# Fitting a minibinder to a STAS domain

A protein surface that mixes oily side chains, charges and exposed backbone asks several things of a partner at once: cover the nonpolar parts, accommodate the charges, and replace the hydrogen bonds that water would otherwise supply. This site on a STAS domain-containing protein from Actinocrinis posed that problem for an 85-residue minibinder. All structures and binding effects here came from computation, not measurement.

Target sequence: MQPSKSQGACARPVGTEVSEDCDGASVVSRLRIWNSGGNLWHLSGQADLSTEPVLRAAMRSVSAAGGGLVLDCGELSFIDVASLRAIARTACGLGTPVTVNGANETLRRAWSLLDLHAAAPNVEFST

Starting binder: SSQAEIERIFKEQYKMMEELLELAEELEPTIKKRYPESYVKEMRRRQKDLKKKGDEVEKQGPTEESLEEFLEEMQKLKDLLFVPN

Co-folded model of the target and the binder:
């Protein structure tokens, strides 16, 4: 779901949460996150407002497991700022070294410009 | 002490504004492909408002209040970015 809000008490009755413009409204999230063993976690797809619950659940699992984190972003196509901040908060809370793989130069620049180095000083980018 | 610190912070943040505006400009073609024109127009408006605010504060000299307002404008633009990977 795009971050365009459908606010307002609806004069139209439809109880519908219309992702009416969202055909093929699949239950499959645009963001996939999985652990492939140990502390290695993978992001694939797109992270935005519509995928926030998926990211939040994964970050809770990372936090609960403890022990470092290696985050592979090689299949990540897009990420919004709120999702980057959630990752940074999780990484900071771990307190151990966190490595991010597969982030391109634009993502690294954005991380810096959003002051996420300060928010999560234990994050290091690989490659 | 307080005024000198405010001026130091503003100088650093003005430079960061310039880099943020540059990044936003670079990201616009990608965002345009995925989001409606109204979203792109909002991004452009935020860029203009931010630059205008930064220039006004630079010209007048920052105060605690105007620095805070400048940082808020920076945050509004930051919140609209999507970063391709």
């Amino acid at each position: 779901m795009q971050p365009s809000k459908s606010q307002g008490a609806c004069a139209r009755p439809v109880g519908t949460e219309v992702s009416e413009d969202c055909d093929g409204a699949s239950v499959v999230s645009r963001l996939r996150i999985w652990n492939s063993g140990g502390n290695l976690w993978h992001l694939s797809g797109q992270a935005d407002l519509s995928t926030e619950p998926v990211l939040r659940a994964a970050m809770r699992s990372v936090s609960a497991a403890g022990g470092g984190l290696v985050l592979d972003c090689g299949e990540l196509s897009f990420i919004d700022v709120a999702s980057l901040r959630a990752i940074a908060r999780t990484a900071c809370g771990l307190g151990t070294p966190v490595t991010v793989n597969g982030a391109n130069e634009t993502l690294r620049r954005a991380w810096s410009l959003l002051d996420l180095h300060a928010a999560a000083p234990n994050v290091e980018f690989s490659t | 002490s307080s005024q000198a610190e405010i001026e130091r912070i503003f100088k650093e943040q003005y430079k960061m504004m310039e880099e943020l505006l540059e990044l936003a400009e670079e990201l616009e073609p990608t965002i345009k492909k995925r989001y409606p024109e109204s979203y792109v127009k909002e991004m452009r408006r935020r860029q203009k408002d931010l630059k205008k605010k930064g220039d006004e504060v630079e010209k007048q000299g920052p105060t605690e209040e105007s620095l805070e307002e400048f940082l808020e404008e920076m945050q509004k633009l930051k919140d609209l970015l999507f970063v391709p990977n």

The binder's first and third helices met the target, while a short strand at its C-terminus paired with the target's backbone. Each trial altered the parent sequence, meaning the best design up to that point, and was compared with it.

## Trial 1: K78Y and V83D

Binder K78, in helix 3, lay against target L114 and formed a salt bridge with D115. Binder V83, in the strand, made a backbone hydrogen bond to target I79 and nestled against T106, L107 and A110. The variant ranked far lower, with no reliable pose. Burying aspartate among largely nonpolar groups is probably costly, but the lost lysine charge could also have mattered.

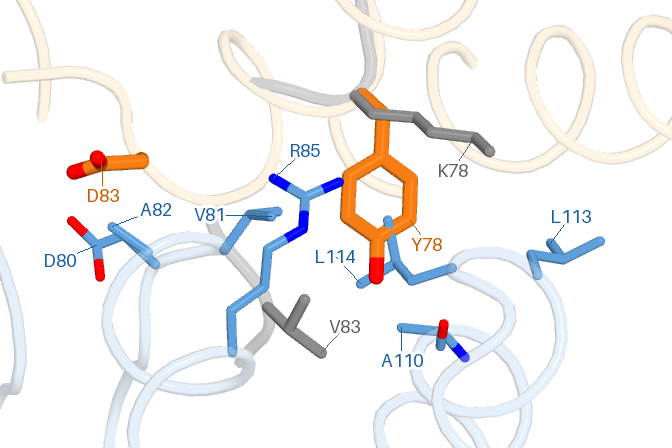
K78Y and V83D overlaid on the parent's pose near target R85, A110, L113 and L114, with old side chains gray, new ones orange and target residues blue. These views use one predicted model apiece and draw its polar contacts as dashes; the text follows the consensus of the predictions, so the two can differ.

## Trial 2: L23Q

In helix 1, binder L23 covered target A110 and L113. With glutamine there, the design was far less likely to bind, by the model, and could not be placed with confidence. A polar amide presumably made a poor cover for this oily patch.

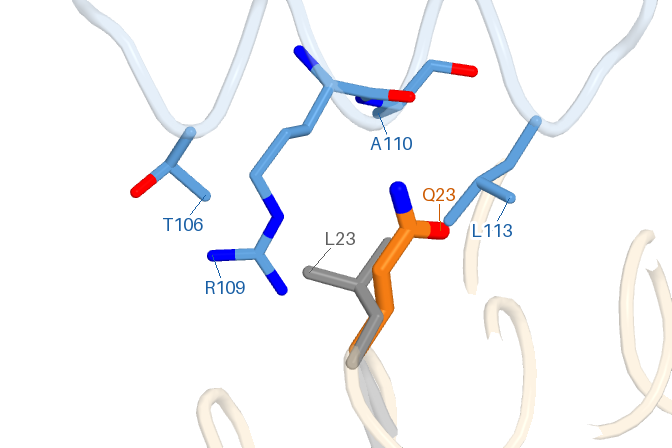
L23Q overlaid on the parent's pose beside target R109, A110 and L113.

## Trial 3: L27M

One helical turn along, binder L27 just grazed target T106. Methionine sent the ranking far lower and left the pose uncertain. So faint a contact does not explain the drop, though leucine may have supported the binder's own fold.

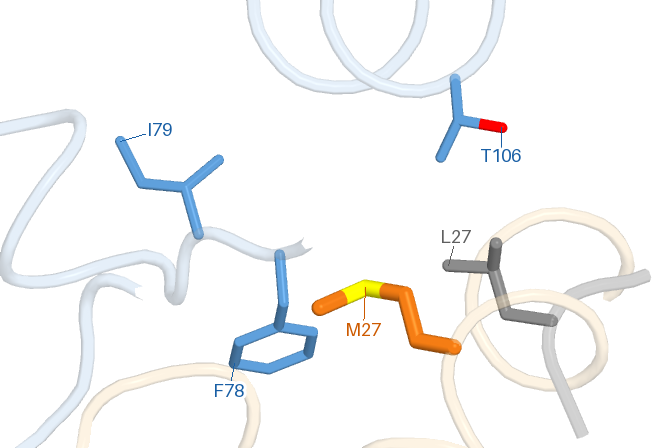
L27M with target F78, I79 and T106.

## Trial 4: L23V and L81M

Binder L23 rested on target A110 and L113, while L81, in the loop before the strand, brushed target I79, D80 and V81. This pair ranked far lower, and no dependable complex emerged. Valine may have been too short to reach the patch, although its effect could not be separated from that of L81M.

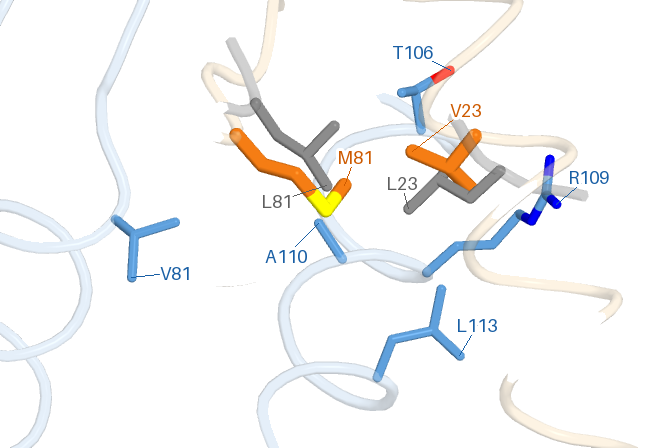
L23V and L81M with target V81, A110 and L113.

## Trial 5: L23M

Methionine was next to replace the binder leucine over target A110 and L113. The ranking held about level, so the parent sequence stayed. M23 kept those contacts and also reached target R109, suggesting that another long, nonpolar side chain could do leucine's job.

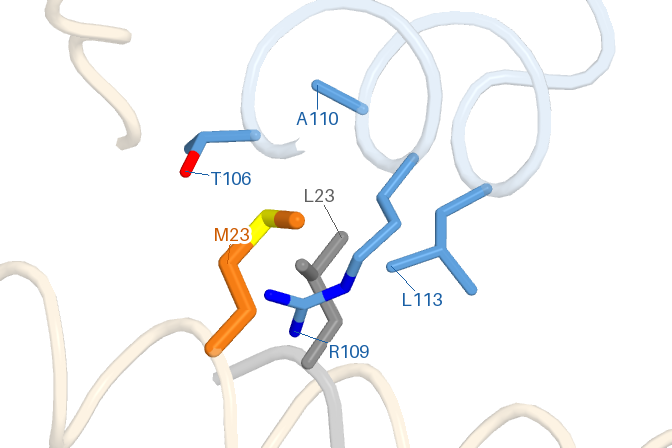
L23M beside target R109, A110 and L113.

## Trial 6: Q75E and L81F

Binder Q75, in helix 3, had only marginal contact with target R85, as did L81 with target I79, D80 and V81. The variant ranked higher and became the parent sequence. E75 formed a salt bridge with target R85, while F81 settled against target V81 and hydrogen-bonded to it, backbone to backbone. Either the charge pairing or the closer fit could have helped.

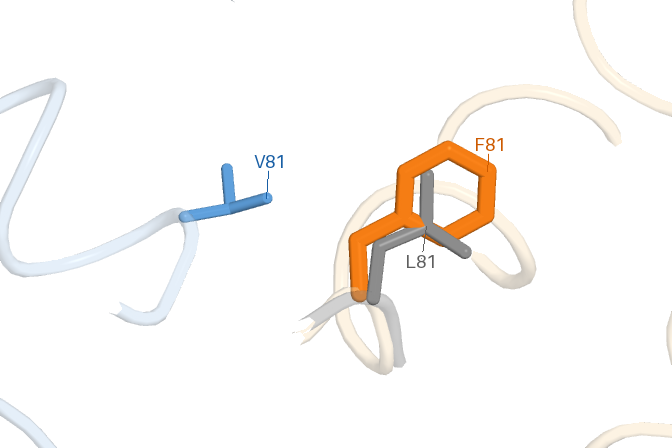
L81F beside target V81.

## Trial 7: M74R

Binder M74, in helix 3, had no lasting contact with the target. Arginine left the design about as likely to bind, by the model, and was not kept. It only skimmed target D115. Binder K78 regained its salt bridge to that aspartate, but E75 came near the same negative charge and P84 lost its hydrogen bond to target N104, so the effects may have canceled.

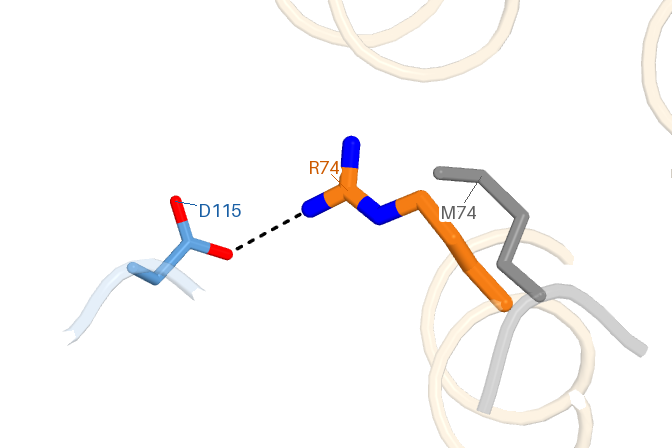
M74R near target D115.

## Trial 8: R34A

Binder R34, in helix 1, leaned on target F78. Trimming it to alanine made little difference to the ranking, and the parent sequence kept arginine. A34 had no persistent target contact, which suggests that this packing contributed little.

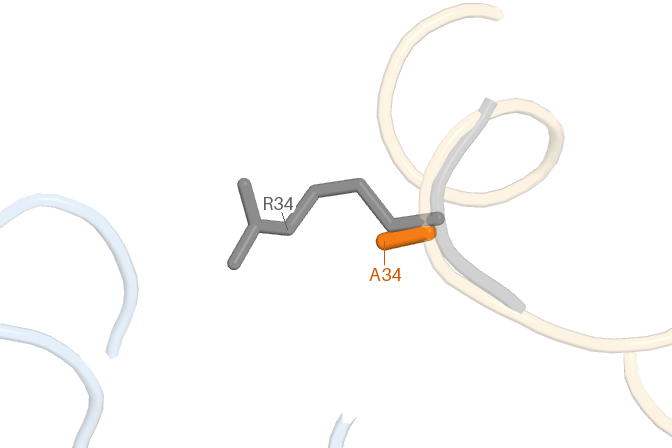
R34A with the old binder overlaid on the new pose and no target residue close enough to draw.

## Trial 9: V83W and N85S

Binder V83 paired with target I79 and fitted against T106, L107 and A110. The terminal N85 hydrogen-bonded to the backbone of target C73, L76, S77, G102 and N104. By the model, the variant was much less likely to bind, and it had no trustworthy pose. Tryptophan may have been too bulky, serine too short to maintain the network, or both.

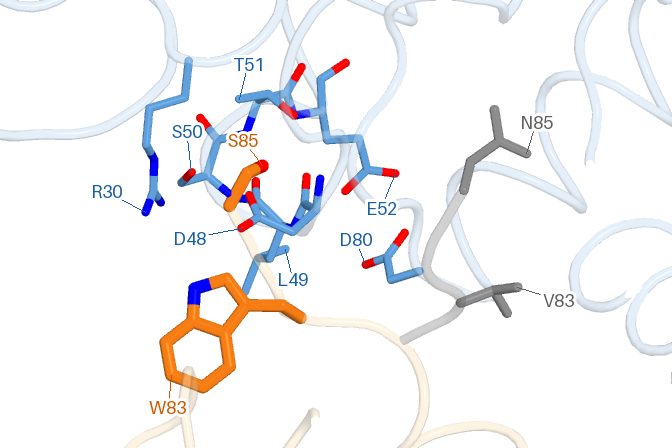
V83W and N85S overlaid on the parent's pose, with target R30, D48 and D80 among the residues drawn.

## Trial 10: P84V

In the strand, binder P84 touched target T106 and made a backbone hydrogen bond to N104. Valine ranked lower. The hydrogen bond survived, but binder F82, V83 and N85 lost packing against target D48, A110 and L107, respectively, despite gains elsewhere. Proline's rigid ring may have held its neighbors in position.

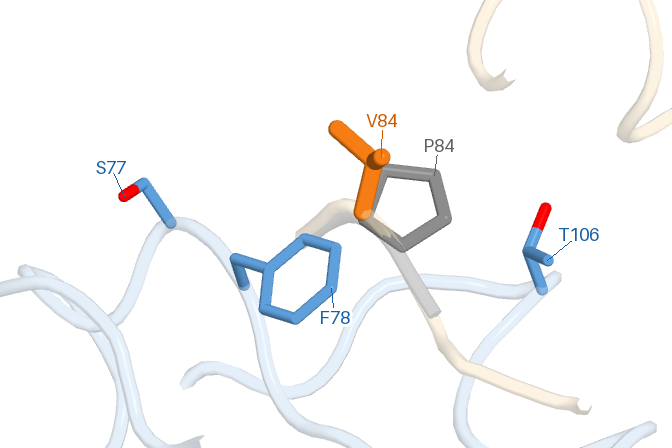
P84V with target S77, F78 and T106.

## Trial 11: P84L

Leucine took the place of the same binder proline beside target N104 and T106. The ranking fell much lower. L84 kept the hydrogen bond and reached target F78, but the pose shifted, separating binder L23 from target L113 and binder V83 from target A110. Extra bulk may have compounded the loss of proline's restraint.

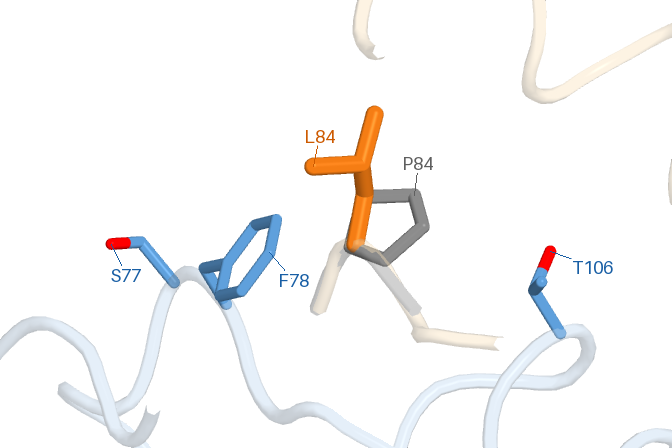
P84L with target S77, F78 and T106.

## Trial 12: M16K and E22K

In helix 1, binder M16 lay on target L113, while E22 made no steady contact. Together, the lysines made the design more likely to bind, by the model, and both were carried forward. K16 formed a salt bridge with target D115, as did binder K78, and binder L20 closed onto target L113. K22 merely brushed target R109. The charge pairing at D115 is a plausible explanation, though neither substitution was tested alone.

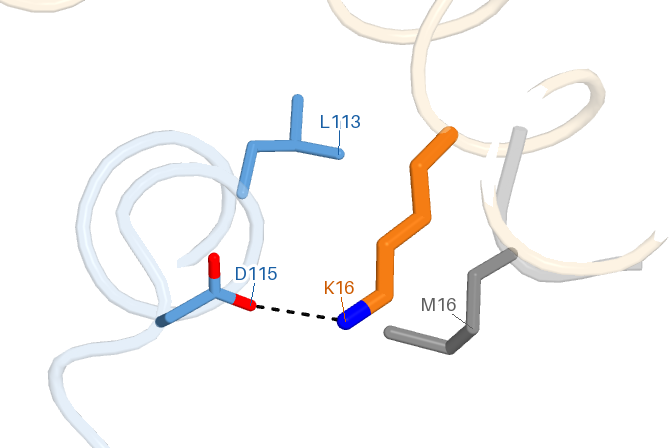
M16K with target L113 and D115.

## Trial 13: E75N

Binder E75 held a salt bridge with target R85. The asparagine variant ranked about the same and was not adopted. N75 made no sustained target contact, so the bridge appeared dispensable in this parent sequence. That hints, without proving it, that L81F mattered more in trial 6.

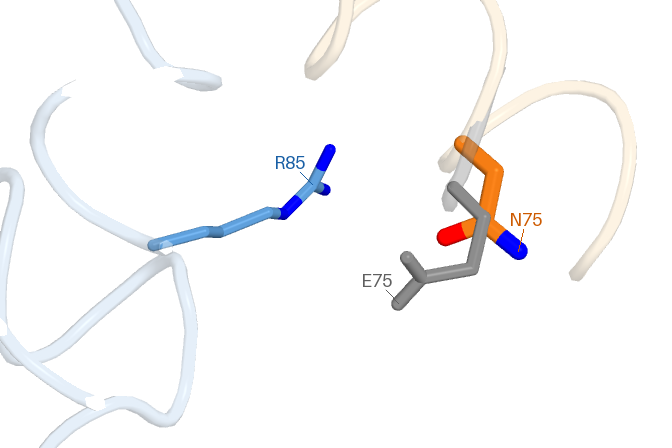
E75N near target R85.

## Trial 14: D55E and P84V

Binder D55, in helix 2, had no regular contact with the target, and P84 rested on target T106. The combination ranked lower. E55 stayed out of contact, and V84 made a backbone hydrogen bond to target N104, but binder L23 and T30 came away from target L113 and F78. Given trial 10, losing proline was the likelier cause.

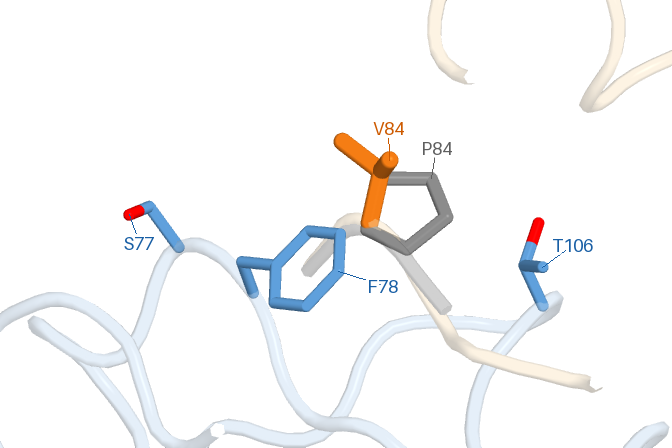
P84V with target S77, F78 and T106.

## Trial 15: I31Y

Binder I31, in helix 1, did not consistently touch the target. Tyrosine ranked higher and joined the parent sequence. Y31 made no steady contact either, and binder Y39 lost its packing on target P13. The contacts leave this gain unexplained; an effect within the binder is possible.

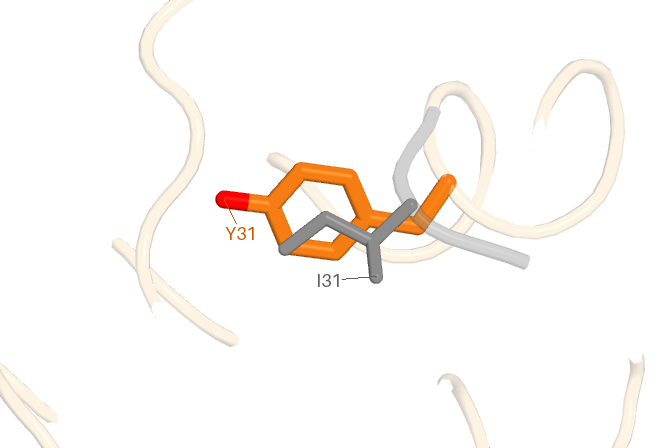
I31Y, with no target residue close enough to draw.

## Trial 16: L23G

By now, binder L23 spanned target R109, A110 and L113. Glycine made binding far less likely, by the model. G23 scarcely reached R109 and L113, while binder E19 lost contact with target L113, and binder T30 and R34 with target F78. Removing the side chain probably uncovered the patch, and glycine may also have weakened the helix.

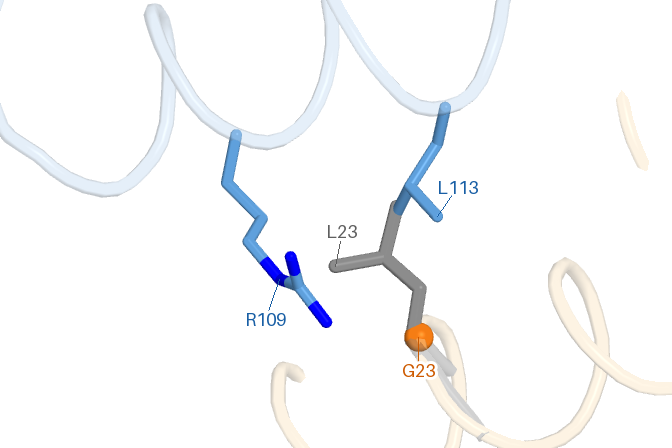
L23G near target R109 and L113, with the old binder overlaid on the new pose.

## Trial 17: E19K and L20Q

Binder E19 and L20, both in helix 1, pressed against target L113. Their replacement ranked far lower. K19 and Q20 only grazed that leucine, and binder L23 slipped off target A110. Poorer coverage of the nonpolar patch was a likely cause, though neither substitution could be singled out.

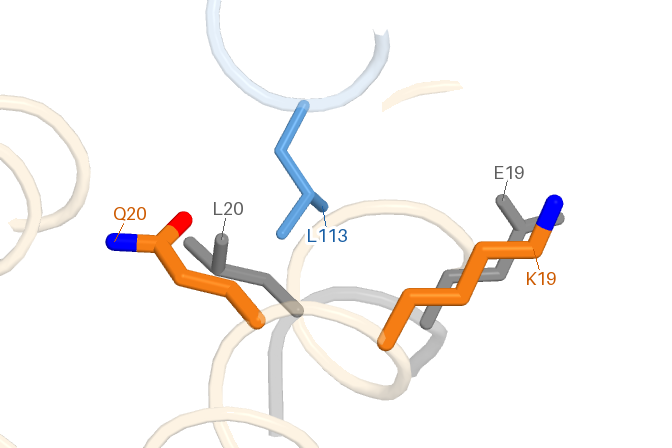
E19K and L20Q beside target L113.

## Trial 18: F82G

In the strand, binder F82 lay against target D48 and D80. The glycine variant ranked higher and became the parent sequence. G82 made only light contact with target F78, I79 and D80, and binder P84 lost its packing on target F78 and T106. Removing an oily ring may have let the aspartates interact better with water or polar partners, or glycine may have eased backbone strain.

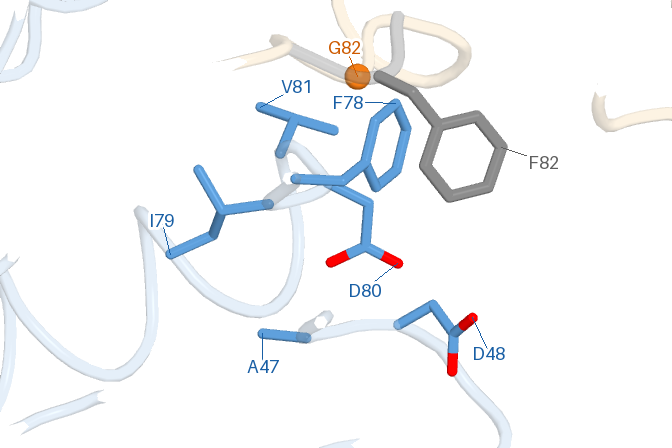
F82G with target D48, F78, I79 and D80.

## What this target wants from a binder

The best design overall carried M16K, E22K, I31Y, Q75E, L81F and F82G. It ranked far higher than the start, with a confidently predicted interface.

Final binder: SSQAEIERIFKEQYKKMEELLKLAEELEPTYKKRYPESYVKEMRRRQKDLKKKGDEVEKQGPTEESLEEFLEEMEKLKDLFGVPN

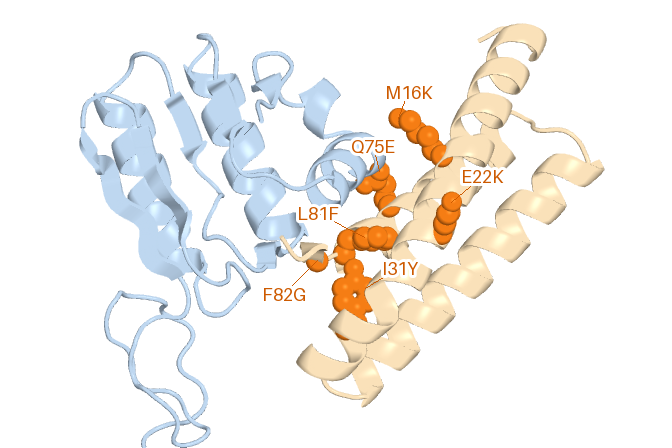
The final complex, with the target pale blue, the binder pale orange and side chains that differ from the start as orange spheres.

The predictions favor a long, nonpolar side chain at binder position 23, leucine or methionine, over target A110 and L113. They disfavor glutamine or glycine there, and possibly valine. Nearby, they support keeping binder L27 and the E19 and L20 pair.

At the binder's C-terminus, they favor backbone pairing through F81 and V83, glycine over phenylalanine at 82, proline at 84, and N85 bonded to the target's backbone. Valine and leucine are best avoided at 84. Charge or bulk at 83 and serine at 85 look risky, although these were tested only in pairs.

Around that core, the modelled interface matches charges: binder K16 and K78 with target D115, binder E26 with target R109, and binder D79 with target R85. Not every contact appeared necessary, since binder R34 and E75 were each replaced with little change. The predictions also prefer tyrosine at binder position 31, for reasons the interface does not reveal.